The target was phosphomethylpyrimidine kinase from a candidate division WOR-3 bacterium, possibly a single domain of it.

Target sequence: MEVFMSESDAVIQKLNQAVQLIESCAELVLLVPEVRTNIVFALPDASTPADVAAVDGRITVVNNRPKAAGPVRFGASDHLARFVLELRRFAPAVRSAVNFRWNERIRKVVEKWAGQHGFRIGIIDRSREPKELLGKDRMSVPWKVEQVLQSTGGIVPEVVSETSGWGKEPMFILLGPEPVVVAQRLVDIARIYHQSA

Starting nanobody, numbered sequentially along the chain: QVQLVESGGGLVQAGGSLRLSCAASGSDFDKYNAGWYRQAPGKQRELVAAISSKDFAFYADSVKGRFTISRDNAKNTVYLQMNSLKPGDTAVYYCNLVKYTEKGTIQYWGQGTQVTVSS

Predicted structure:
């Protein structure tokens, strides 16, 4: 059945559904990083961060539960939105991403989970970042995508691991076609992590 | 279903140039990303260059500024122009097509063409 919603309304609606899924998962508390979690969803023809919806204020922890700090809206993400936009130059079907905490215990869970699904993990090693890009987060996005593609042999992966940035929190990023897909994957990882504790 | 045939390899002196071609059979070439990979004896296959279905190119650091990937969708062909060749570029070069779908990634590979760069 065709719906008379705009593409923008559909993006907002789907992203809200994914946020609700995240907020309902108490196990995610341990995976919310210090910089908070965000989840993004790009319009089909997105070209700038203004065309990408995200959570205004990101997702934090309140009363031991994940909690969106503000509403879903377009333009509420800069770096993660630009990362998705750059990846879309190679894989237009990728329209959504969500970031979460990196540590050694979480890494072991992510690697096992990805292996079981036949998913690739892209690697960004920031110790290799050119000195002229340090401190210029917007300018580093093309470099990061190049690192991801080199690490996977030219294939856009389902998961990215970003580490080794001095003063920068390490991070996992899930990539996918829609926000419910990446949110469900994050929930699955969180539940596996919780059971292994 | 897609078959890939590389050509244009050979022996060349350091500093020289070669142009590799990869002809694809089958439909929907314009929907695939294309790439060139290489494998030297005793080493793992590595990415050299890739070009998306939208003509955005990506290069390994070791070849930036020296190699250029391009595609001709009318001829179902992808090219690798290799300039300023070095002995370290000696390898078998493979063509690859990649398509991203909701169910996964589809890849096709060619049989390879030898490039030998003498010092």
């Amino acid at each position: 059945m065709e719906v008379f919603m705009s593409e923008s309304d559909a993006v907002i609606q789907k992203l809200n559904q994914a946020v609700q899924l995240i907020e309902s998962c108490a196990e995610l508390v341990l995976l919310v990083p210090e910089v908070r979690t965000n989840i993004v969803f790009a319009l089909p023809d997105a070209s700038t961060p203004a065309d990408v919806a995200a959570v205004d204020g990101r997702i934090t922890v309140v009363n031991n539960r994940p909690k969106a700090a503000g509403p879903v809206r377009f333009g509420a993400s800069d770096h993660l939105a630009r990362f998705v936009l750059e990846l879309r130059r190679f894989a237009p079907a990728v329209r959504s991403a969500v970031n979460f905490r990196w540590n050694e215990r979480i890494r072991k869970v992510v690697e096992k989970w990805a292996g079981q699904h036949g998913f690739r993990i892209g690697i960004i090693d920031r110790s290799r970042e050119p000195k002229e890009l340090l401190g210029k987060d917007r300018m580093s996005v093309p470099w990061k995508v190049e690192q991801v593609l080199q690490s996977t042999g030219g294939i856009v992966p389902e998961v990215v691991s970003e580490t080794s940035g001095w003063g920068k929190e390490p991070m996992f990023i899930l990539l996918g076609p829609e926000p419910v897909v990446v949110a469900q994957r994050l929930v699955d990882i969180a539940r596996i992590y919780h059971q292994s504790a | 279903q897609v078959q890939l045939v590389e050509s244009g390899g050979g022996l060349v002196q350091a500093g020289g140039s070669l142009r590799l071609s990869c002809a694809a059979s089958g439909s929907d070439f314009d929907k695939y990303n294309a790439g060139w990979y290489r494998q030297a004896p005793g080493k793992q296959r590595e990415l050299v260059a890739a070009i998306s279905s939208k003509d955005f190119a990506f290069y390994a650091d070791s070849v930036k500024g020296r190699f250029t990937i391009s595609r001709d969708n009318a001829k179902n062909t992808v090219y690798l122009q290799m300039n300023s060749l070095k002995p370290g570029d000696t390898a078998v070069y493979y063509c690859n097509l990649v398509k991203y779908t909701e169910k996964g990634t589809i890849q096709y590979w060619g049989q390879g063409t030898q490039v030998t760069v003498s010092s």

All structures and changes in binding described here were computed predictions, not laboratory measurements.

## Step 1: Position 107

The nanobody substitution Gln107→Asp, in CDR3, was predicted to be strongly deleterious. Gln107 had only grazed target Arg120 and Ile155, yet the variant could not be placed reliably on the target. Such faint contacts did not explain so large a loss, and the starting design remained the running best.

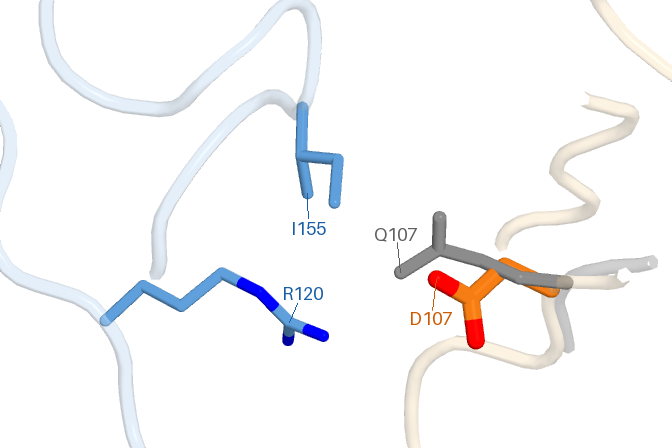
Gln107→Asp is shown near Arg120 and Ile155, with the old side chain gray, the new one orange and target residues blue. Here and below, any dashes link polar atoms that lie close in one sampled model; the text goes by what most predictions agree on, which may be fewer bonds.

## Step 2: Positions 33 and 56

Asn33→Tyr in CDR1 and Phe56→Asp in CDR2 together lowered predicted affinity sharply and were discarded. Asn33 had hydrogen-bonded to the backbone of target Phe90, and Phe56 had rested against target Arg89. The variant had no dependable binding mode. A bulky tyrosine may have been unable to replace the short amide, but the aspartate could also have been responsible.

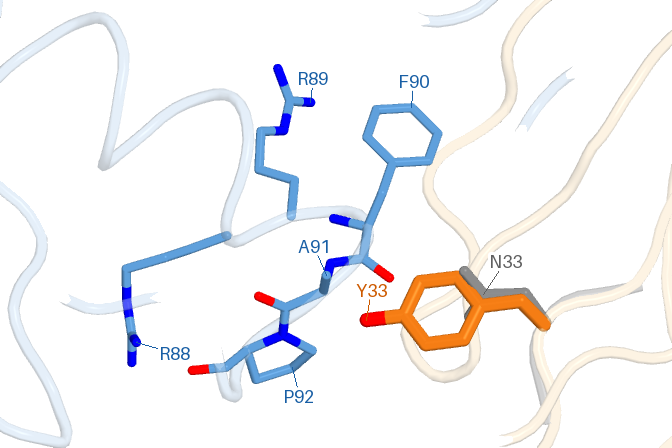
Asn33→Tyr is shown near target residues Arg88 to Pro92, with the variant overlaid on the earlier design's pose.

## Step 3: Position 58

Phe58→Val in CDR2 was predicted to be beneficial and gave a new running best. Valine kept the ring's contacts with target Phe90, Glu146 and Leu149, giving up the one with Gln150. The backbone of nanobody Tyr59 now hydrogen-bonded to Gln150, while nanobody Asp61 formed a salt bridge with target Arg128 and nanobody Thr105 reached target Ile155. A smaller hydrophobic side chain may have let the neighboring backbone settle closer.

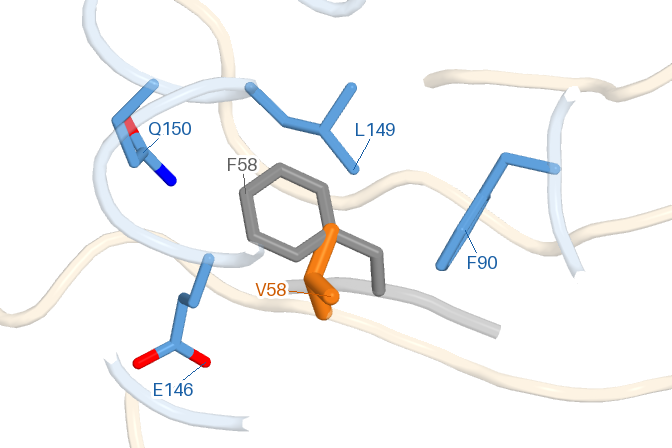
Phe58→Val is shown with target Phe90, Glu146, Leu149 and Gln150.

## Step 4: Position 53

Ser53→Val in CDR2 was expected to hurt binding and was not kept. Neither residue made a steady contact with the target, although the salt bridge from nanobody Asp61 to target Arg128 disappeared. The effect was probably indirect, perhaps because valine, which branches close to the backbone, altered the loop's shape.

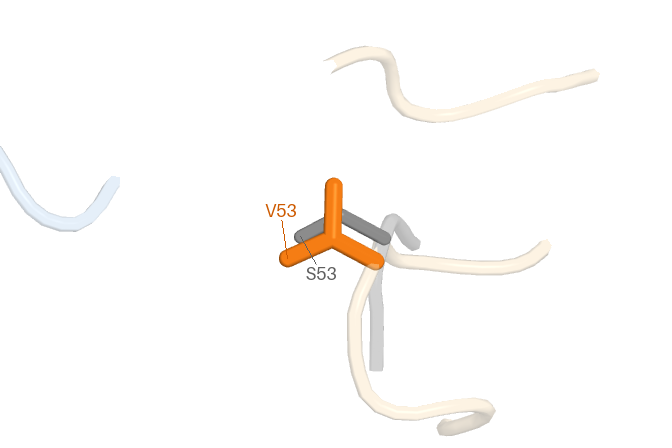
Ser53→Val is shown with no target residue close enough to be drawn.

## Step 5: Position 107

Gln107→Phe produced a large predicted loss, leaving the running best unchanged. In that design Gln107 lay against target Ile155. Phenylalanine did the same, but nanobody Thr105 lost its own contact with Ile155. The ring may have displaced its neighbor, though this small change hardly accounted for the size of the loss.

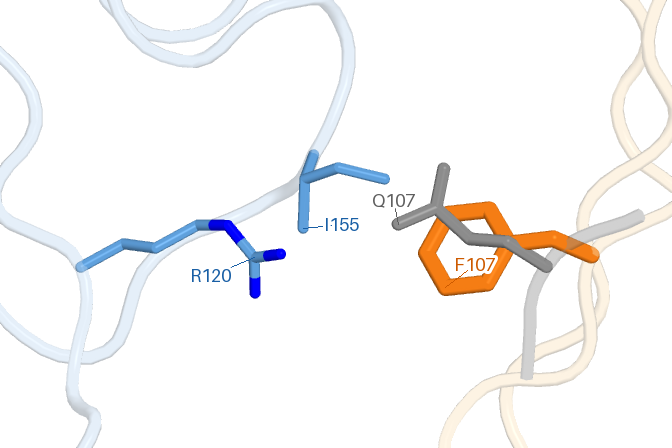
Gln107→Phe is shown beside target Arg120 and Ile155.

## Step 6: Positions 56 and 59

With Phe56→Leu and Tyr59→Glu, both in CDR2, predicted affinity fell steeply, and the pair was dropped. Leucine still touched target Arg89. Glu59, however, lacked the backbone hydrogen bonds that Tyr59 had made to target Glu146 and Gln150, and only brushed Glu146.

Nanobody Leu47 and Val58 lost contact with target Gly154 and Leu149, respectively, and the Asp61 salt bridge broke. New hydrogen bonds from nanobody Tyr37 to Gly154 and Asp61 to Glu146 evidently did not compensate. Repulsion between Glu59 and Glu146 was a plausible cause, but was not tested alone.

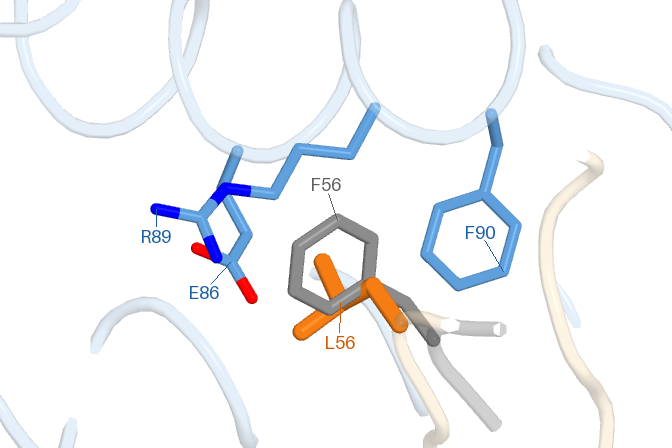
Phe56→Leu is shown with target Glu86, Arg89 and Phe90.

## Step 7: Positions 56 and 100

Phe56→Tyr in CDR2 and Tyr100→Phe in CDR3 were jointly predicted to be highly deleterious and were rejected. Tyr56 preserved the contact with target Arg89. Tyr100 had touched target Ala91 and Val156 and hydrogen-bonded to the Val156 backbone, whereas phenylalanine retained only Ala91. Nanobody Gln107 also left target Ile155. The missing hydroxyl may have loosened CDR3, although a contribution from position 56 could not be excluded.

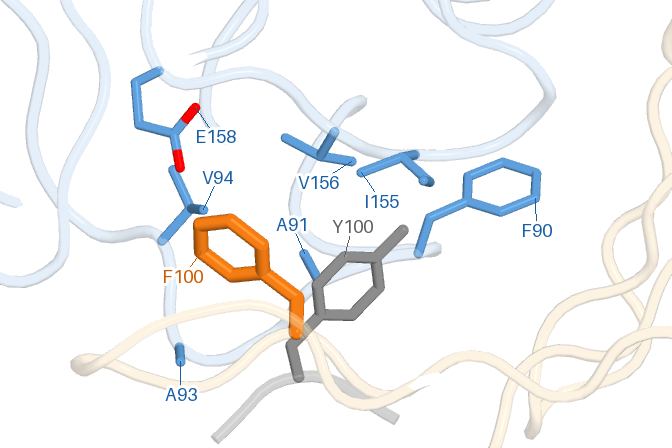
Tyr100→Phe is shown among target residues including Phe90, Ala91, Ile155 and Val156.

## Step 8: Positions 56 and 58

Predicted affinity rose with Phe56→Ala and Val58→Leu, and both substitutions entered the running best. Despite its size, Ala56 touched target Phe90 as well as Arg89, while Leu58 maintained valine's contacts with target Phe90, Glu146 and Leu149. Nanobody Gln107 lost its close contact with target Ile155. Removing the ring at 56 may have let CDR2 fit more snugly against the helix carrying Phe90, but the two effects were not separated.

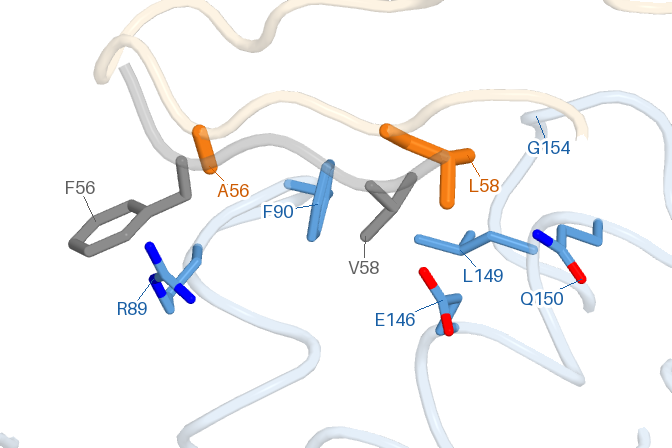
Val58→Leu and Phe56→Ala are shown with target residues including Arg89, Phe90, Glu146 and Leu149.

## Step 9: Position 100

Tyr100→Leu was expected to hurt binding severely and was not carried forward. The model found no convincing placement for the variant. Leucine had neither the length nor the hydroxyl with which tyrosine had spanned target Ala91 and Val156 and bonded to the latter's backbone. This isolated substitution suggested that hydrophobicity alone was insufficient here.

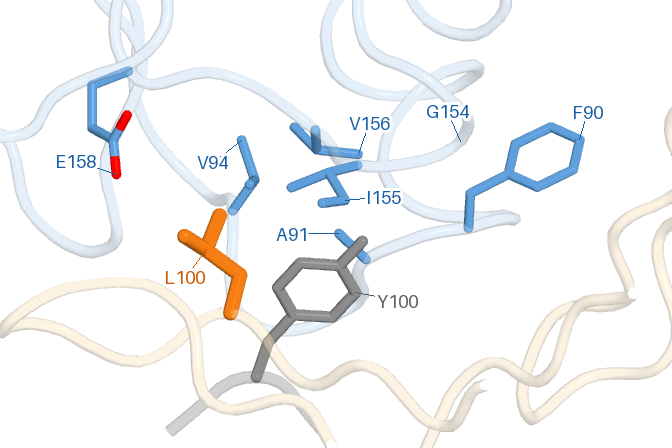
Tyr100→Leu is shown among target residues including Phe90, Ala91 and Val156.

## Step 10: Positions 52 and 56

Ser52→Asn and Ala56→Thr in CDR2 gave much lower predicted affinity, so the running best stood. Like serine, Asn52 hydrogen-bonded to the backbone of target Arg89 and touched Phe90, but Thr56 reached only Arg89.

The nanobody shifted on the target. Its Leu47 moved from target Gly153 to Gln150, and its Tyr59 lost the hydrogen bond to Gln150, while Asn33 and Tyr37 gained contacts with target Phe90 and Gly154, respectively. Two slightly larger side chains may have crowded a close-fitting surface.

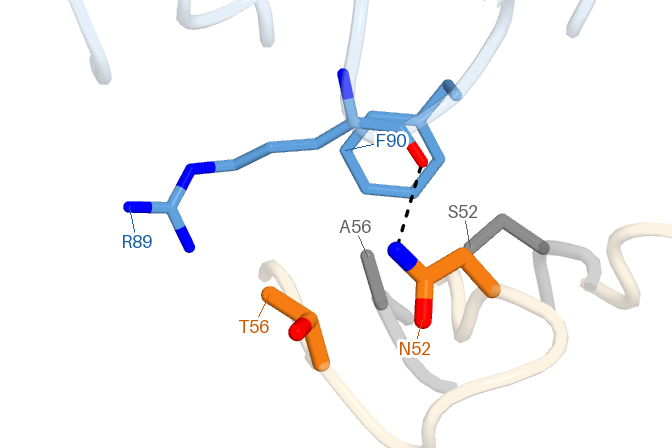
Ser52→Asn and Ala56→Thr are shown against target Arg89 and Phe90.

## Step 11: Positions 34 and 103

Ala34→Pro in CDR1 and Lys103→Ala in CDR3 brought a predicted gain, and both were retained in the running best. Neither position touched the target consistently, before or after, so the contacts offered no explanation. Proline restricts backbone motion and might have steadied the region beside nanobody Asn33, but removal of the lysine could equally have mattered.

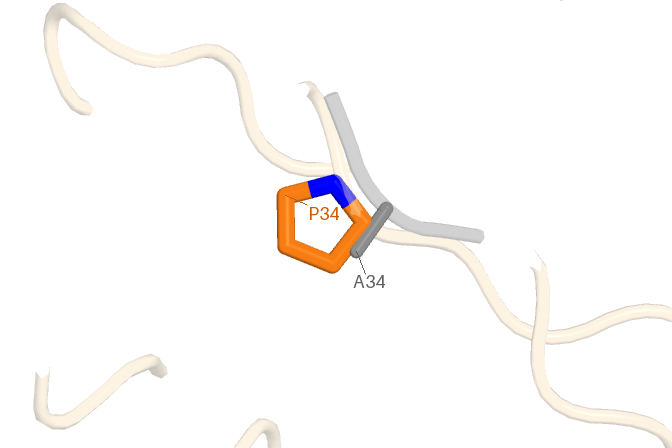
Ala34→Pro is shown with no target residue near enough to appear.

## Step 12: Positions 98 and 100

The CDR3 pair Val98→Thr and Tyr100→Glu was predicted to be strongly deleterious and was set aside. Val98 had sat against target Ile155, which the more polar threonine only skimmed. Glu100 kept the contacts with target Ala91 and Val156, including a hydrogen bond to the Val156 backbone. Nanobody Glu102 reached target Pro177, and nanobody Thr105 and Gln107 met Ile155.

Preserving and adding contacts was therefore not enough. Weaker hydrophobic packing at 98, or the cost of placing a charge among nonpolar residues at 100, may have outweighed them.

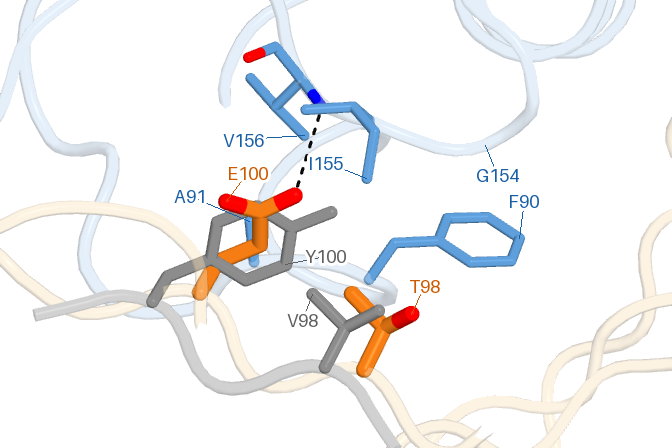
Tyr100→Glu and Val98→Thr are shown with target Phe90, Ala91, Gly154, Ile155 and Val156.

## Step 13: Positions 53 and 57

Ser53→Trp and Ala57→Ile in CDR2 were expected to help, and the variant became the running best. Where serine had made no lasting contact, Trp53 lay against target Phe90 and Pro92 and hydrogen-bonded to the backbone at Arg88 and Arg89. Ile57 had no steady partner, losing alanine's faint contact with Phe90. Nanobody Leu58, Tyr100 and Glu102 gained contacts with target Gln150, Phe90 and Pro177, respectively.

Tryptophan offered both a broad nonpolar face and a hydrogen-bond donor, making it the likelier source of the gain, though it was not tested alone.

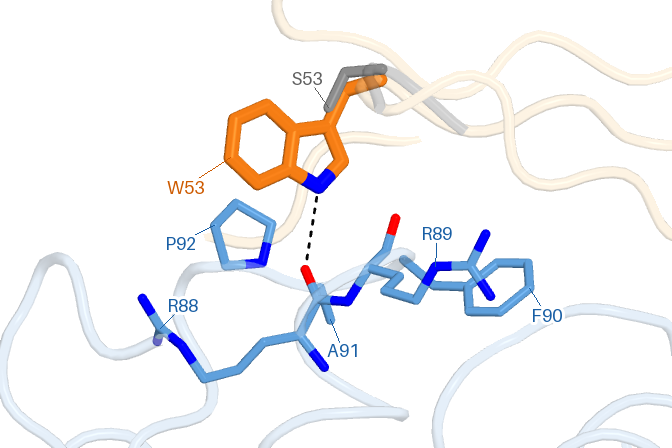
Ser53→Trp is shown with target Arg88, Arg89, Phe90, Ala91 and Pro92.

## Step 14: Positions 53 and 58

Trp53→Leu combined with Leu58→His caused a large predicted loss, and neither was adopted. Leu53 kept only target Pro92, forfeiting Phe90 and the backbone hydrogen bonds. His58 touched target Leu149 but no longer Glu146 or Gln150. Nanobody Lys54 slid from target Arg89 to Pro92, Tyr59 lost its bond to target Gln150, and Tyr100 parted from Phe90. CDR2 appeared to have loosened on both target helices, so either substitution could have contributed.

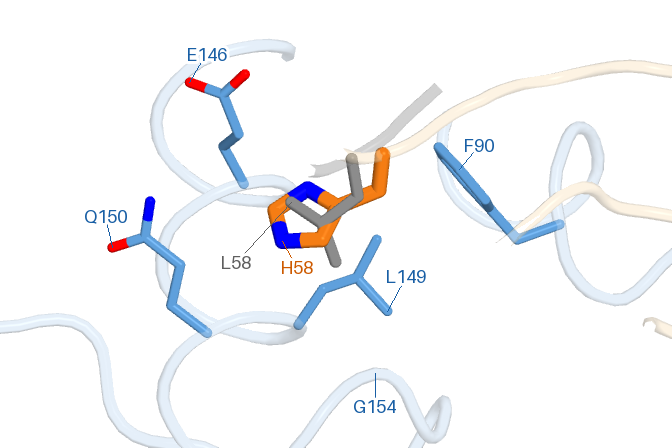
Leu58→His is shown with target Phe90, Glu146, Leu149, Gln150 and Gly154.

## Step 15: Positions 54 and 107

Predicted affinity was far lower after Lys54→Tyr in CDR2 and Gln107→Leu in CDR3, and the running best was retained. Lys54 had lain against target Arg89, and Gln107 had made glancing contact with target Arg120 and Ile155. No reliable complex emerged for the variant. Given steps 1 and 5, replacing Gln107 may have been sufficient, leaving the effect of Tyr54 unknown.

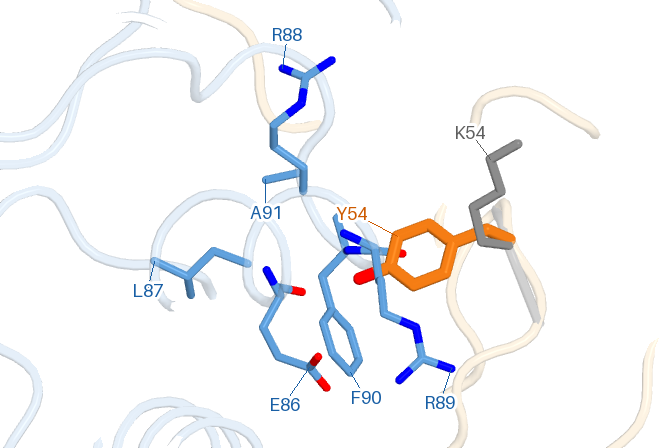
Lys54→Tyr is shown near target residues Glu86 to Ala91, with the variant superimposed on the earlier design's pose.

## Step 16: Position 102

Glu102→Asn in CDR3 was predicted to be neutral and did not replace the running best. Both side chains touched target Pro177, and asparagine removed a negative charge close to target Glu178. That apparent repulsion seemed to cost little, perhaps because water screened the charges.

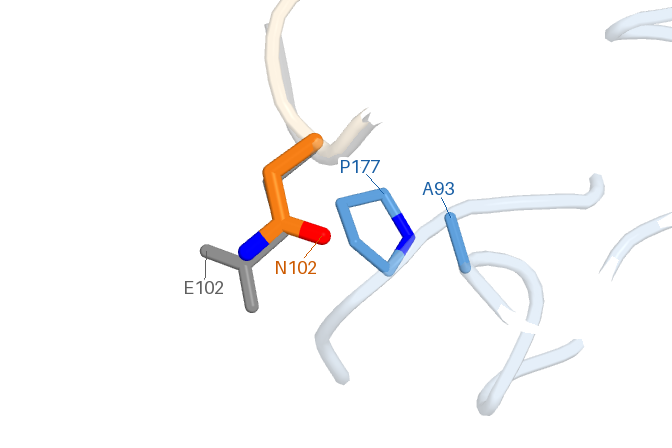
Glu102→Asn is shown with target Ala93 and Pro177.

## Step 17: Positions 100 and 107

Tyr100→Ile with Gln107→Arg was expected to hurt binding greatly and was discarded. Ile100 still touched target Ala91 and Val156, but lost Phe90 and the hydrogen bond to the Val156 backbone. Arg107 settled against target Ile155, and nanobody Asp61 formed a salt bridge with target Arg128, without rescuing the variant. Both positions had already been sensitive to single substitutions, so either could have driven the loss.

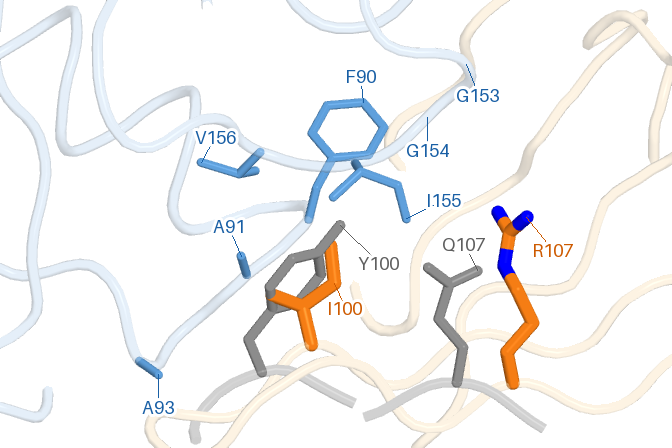
Tyr100→Ile and Gln107→Arg are shown among target residues including Phe90, Ala91, Ile155 and Val156.

## Final design and target preferences

The best design overall came from step 13 and carried Ala34→Pro, Ser53→Trp, Phe56→Ala, Ala57→Ile, Phe58→Leu and Lys103→Ala. Its predicted affinity was far higher than that of the starting nanobody, and its interface was modelled with confidence.

Final sequence: QVQLVESGGGLVQAGGSLRLSCAASGSDFDKYNPGWYRQAPGKQRELVAAISWKDAILYADSVKGRFTISRDNAKNTVYLQMNSLKPGDTAVYYCNLVKYTEAGTIQYWGQGTQVTVSS

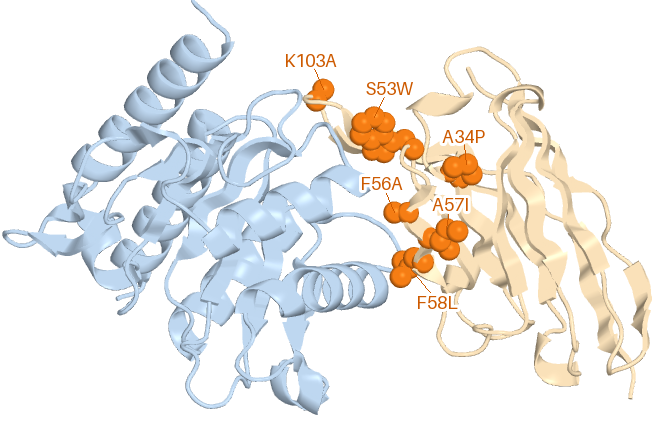
The final complex is shown with the target pale blue, the nanobody pale orange and side chains differing from the start as orange spheres.

Around target Arg88 to Pro92, the predictions favored side chains that bonded to the backbone and enclosed Phe90. The nanobody supplied short polar residues at Asn33 and Ser52, a large aromatic donor at Trp53 and a small residue at Ala56, with Lys54 alongside Arg89. On the target helix bearing Glu146, Leu149 and Gln150, they favored valine or leucine over phenylalanine at nanobody position 58, supported by the backbone hydrogen bond of Tyr59 and a salt bridge from Lys64 to Glu146.

Along the target loop from Gly153 to Val156, the favored design used framework Tyr37 and Leu47 at Gly153, hydrophobic Val98 against Ile155, and Tyr100 for both aromatic packing and a backbone hydrogen bond.

The predictions argued against replacing nanobody Tyr100, or Gln107 despite its sparse contacts, and against valine at 53. More tentatively, since these changes came in pairs, they disfavored added bulk at 33 and 52, an acid at 59 and more polar residues at 58 and 98.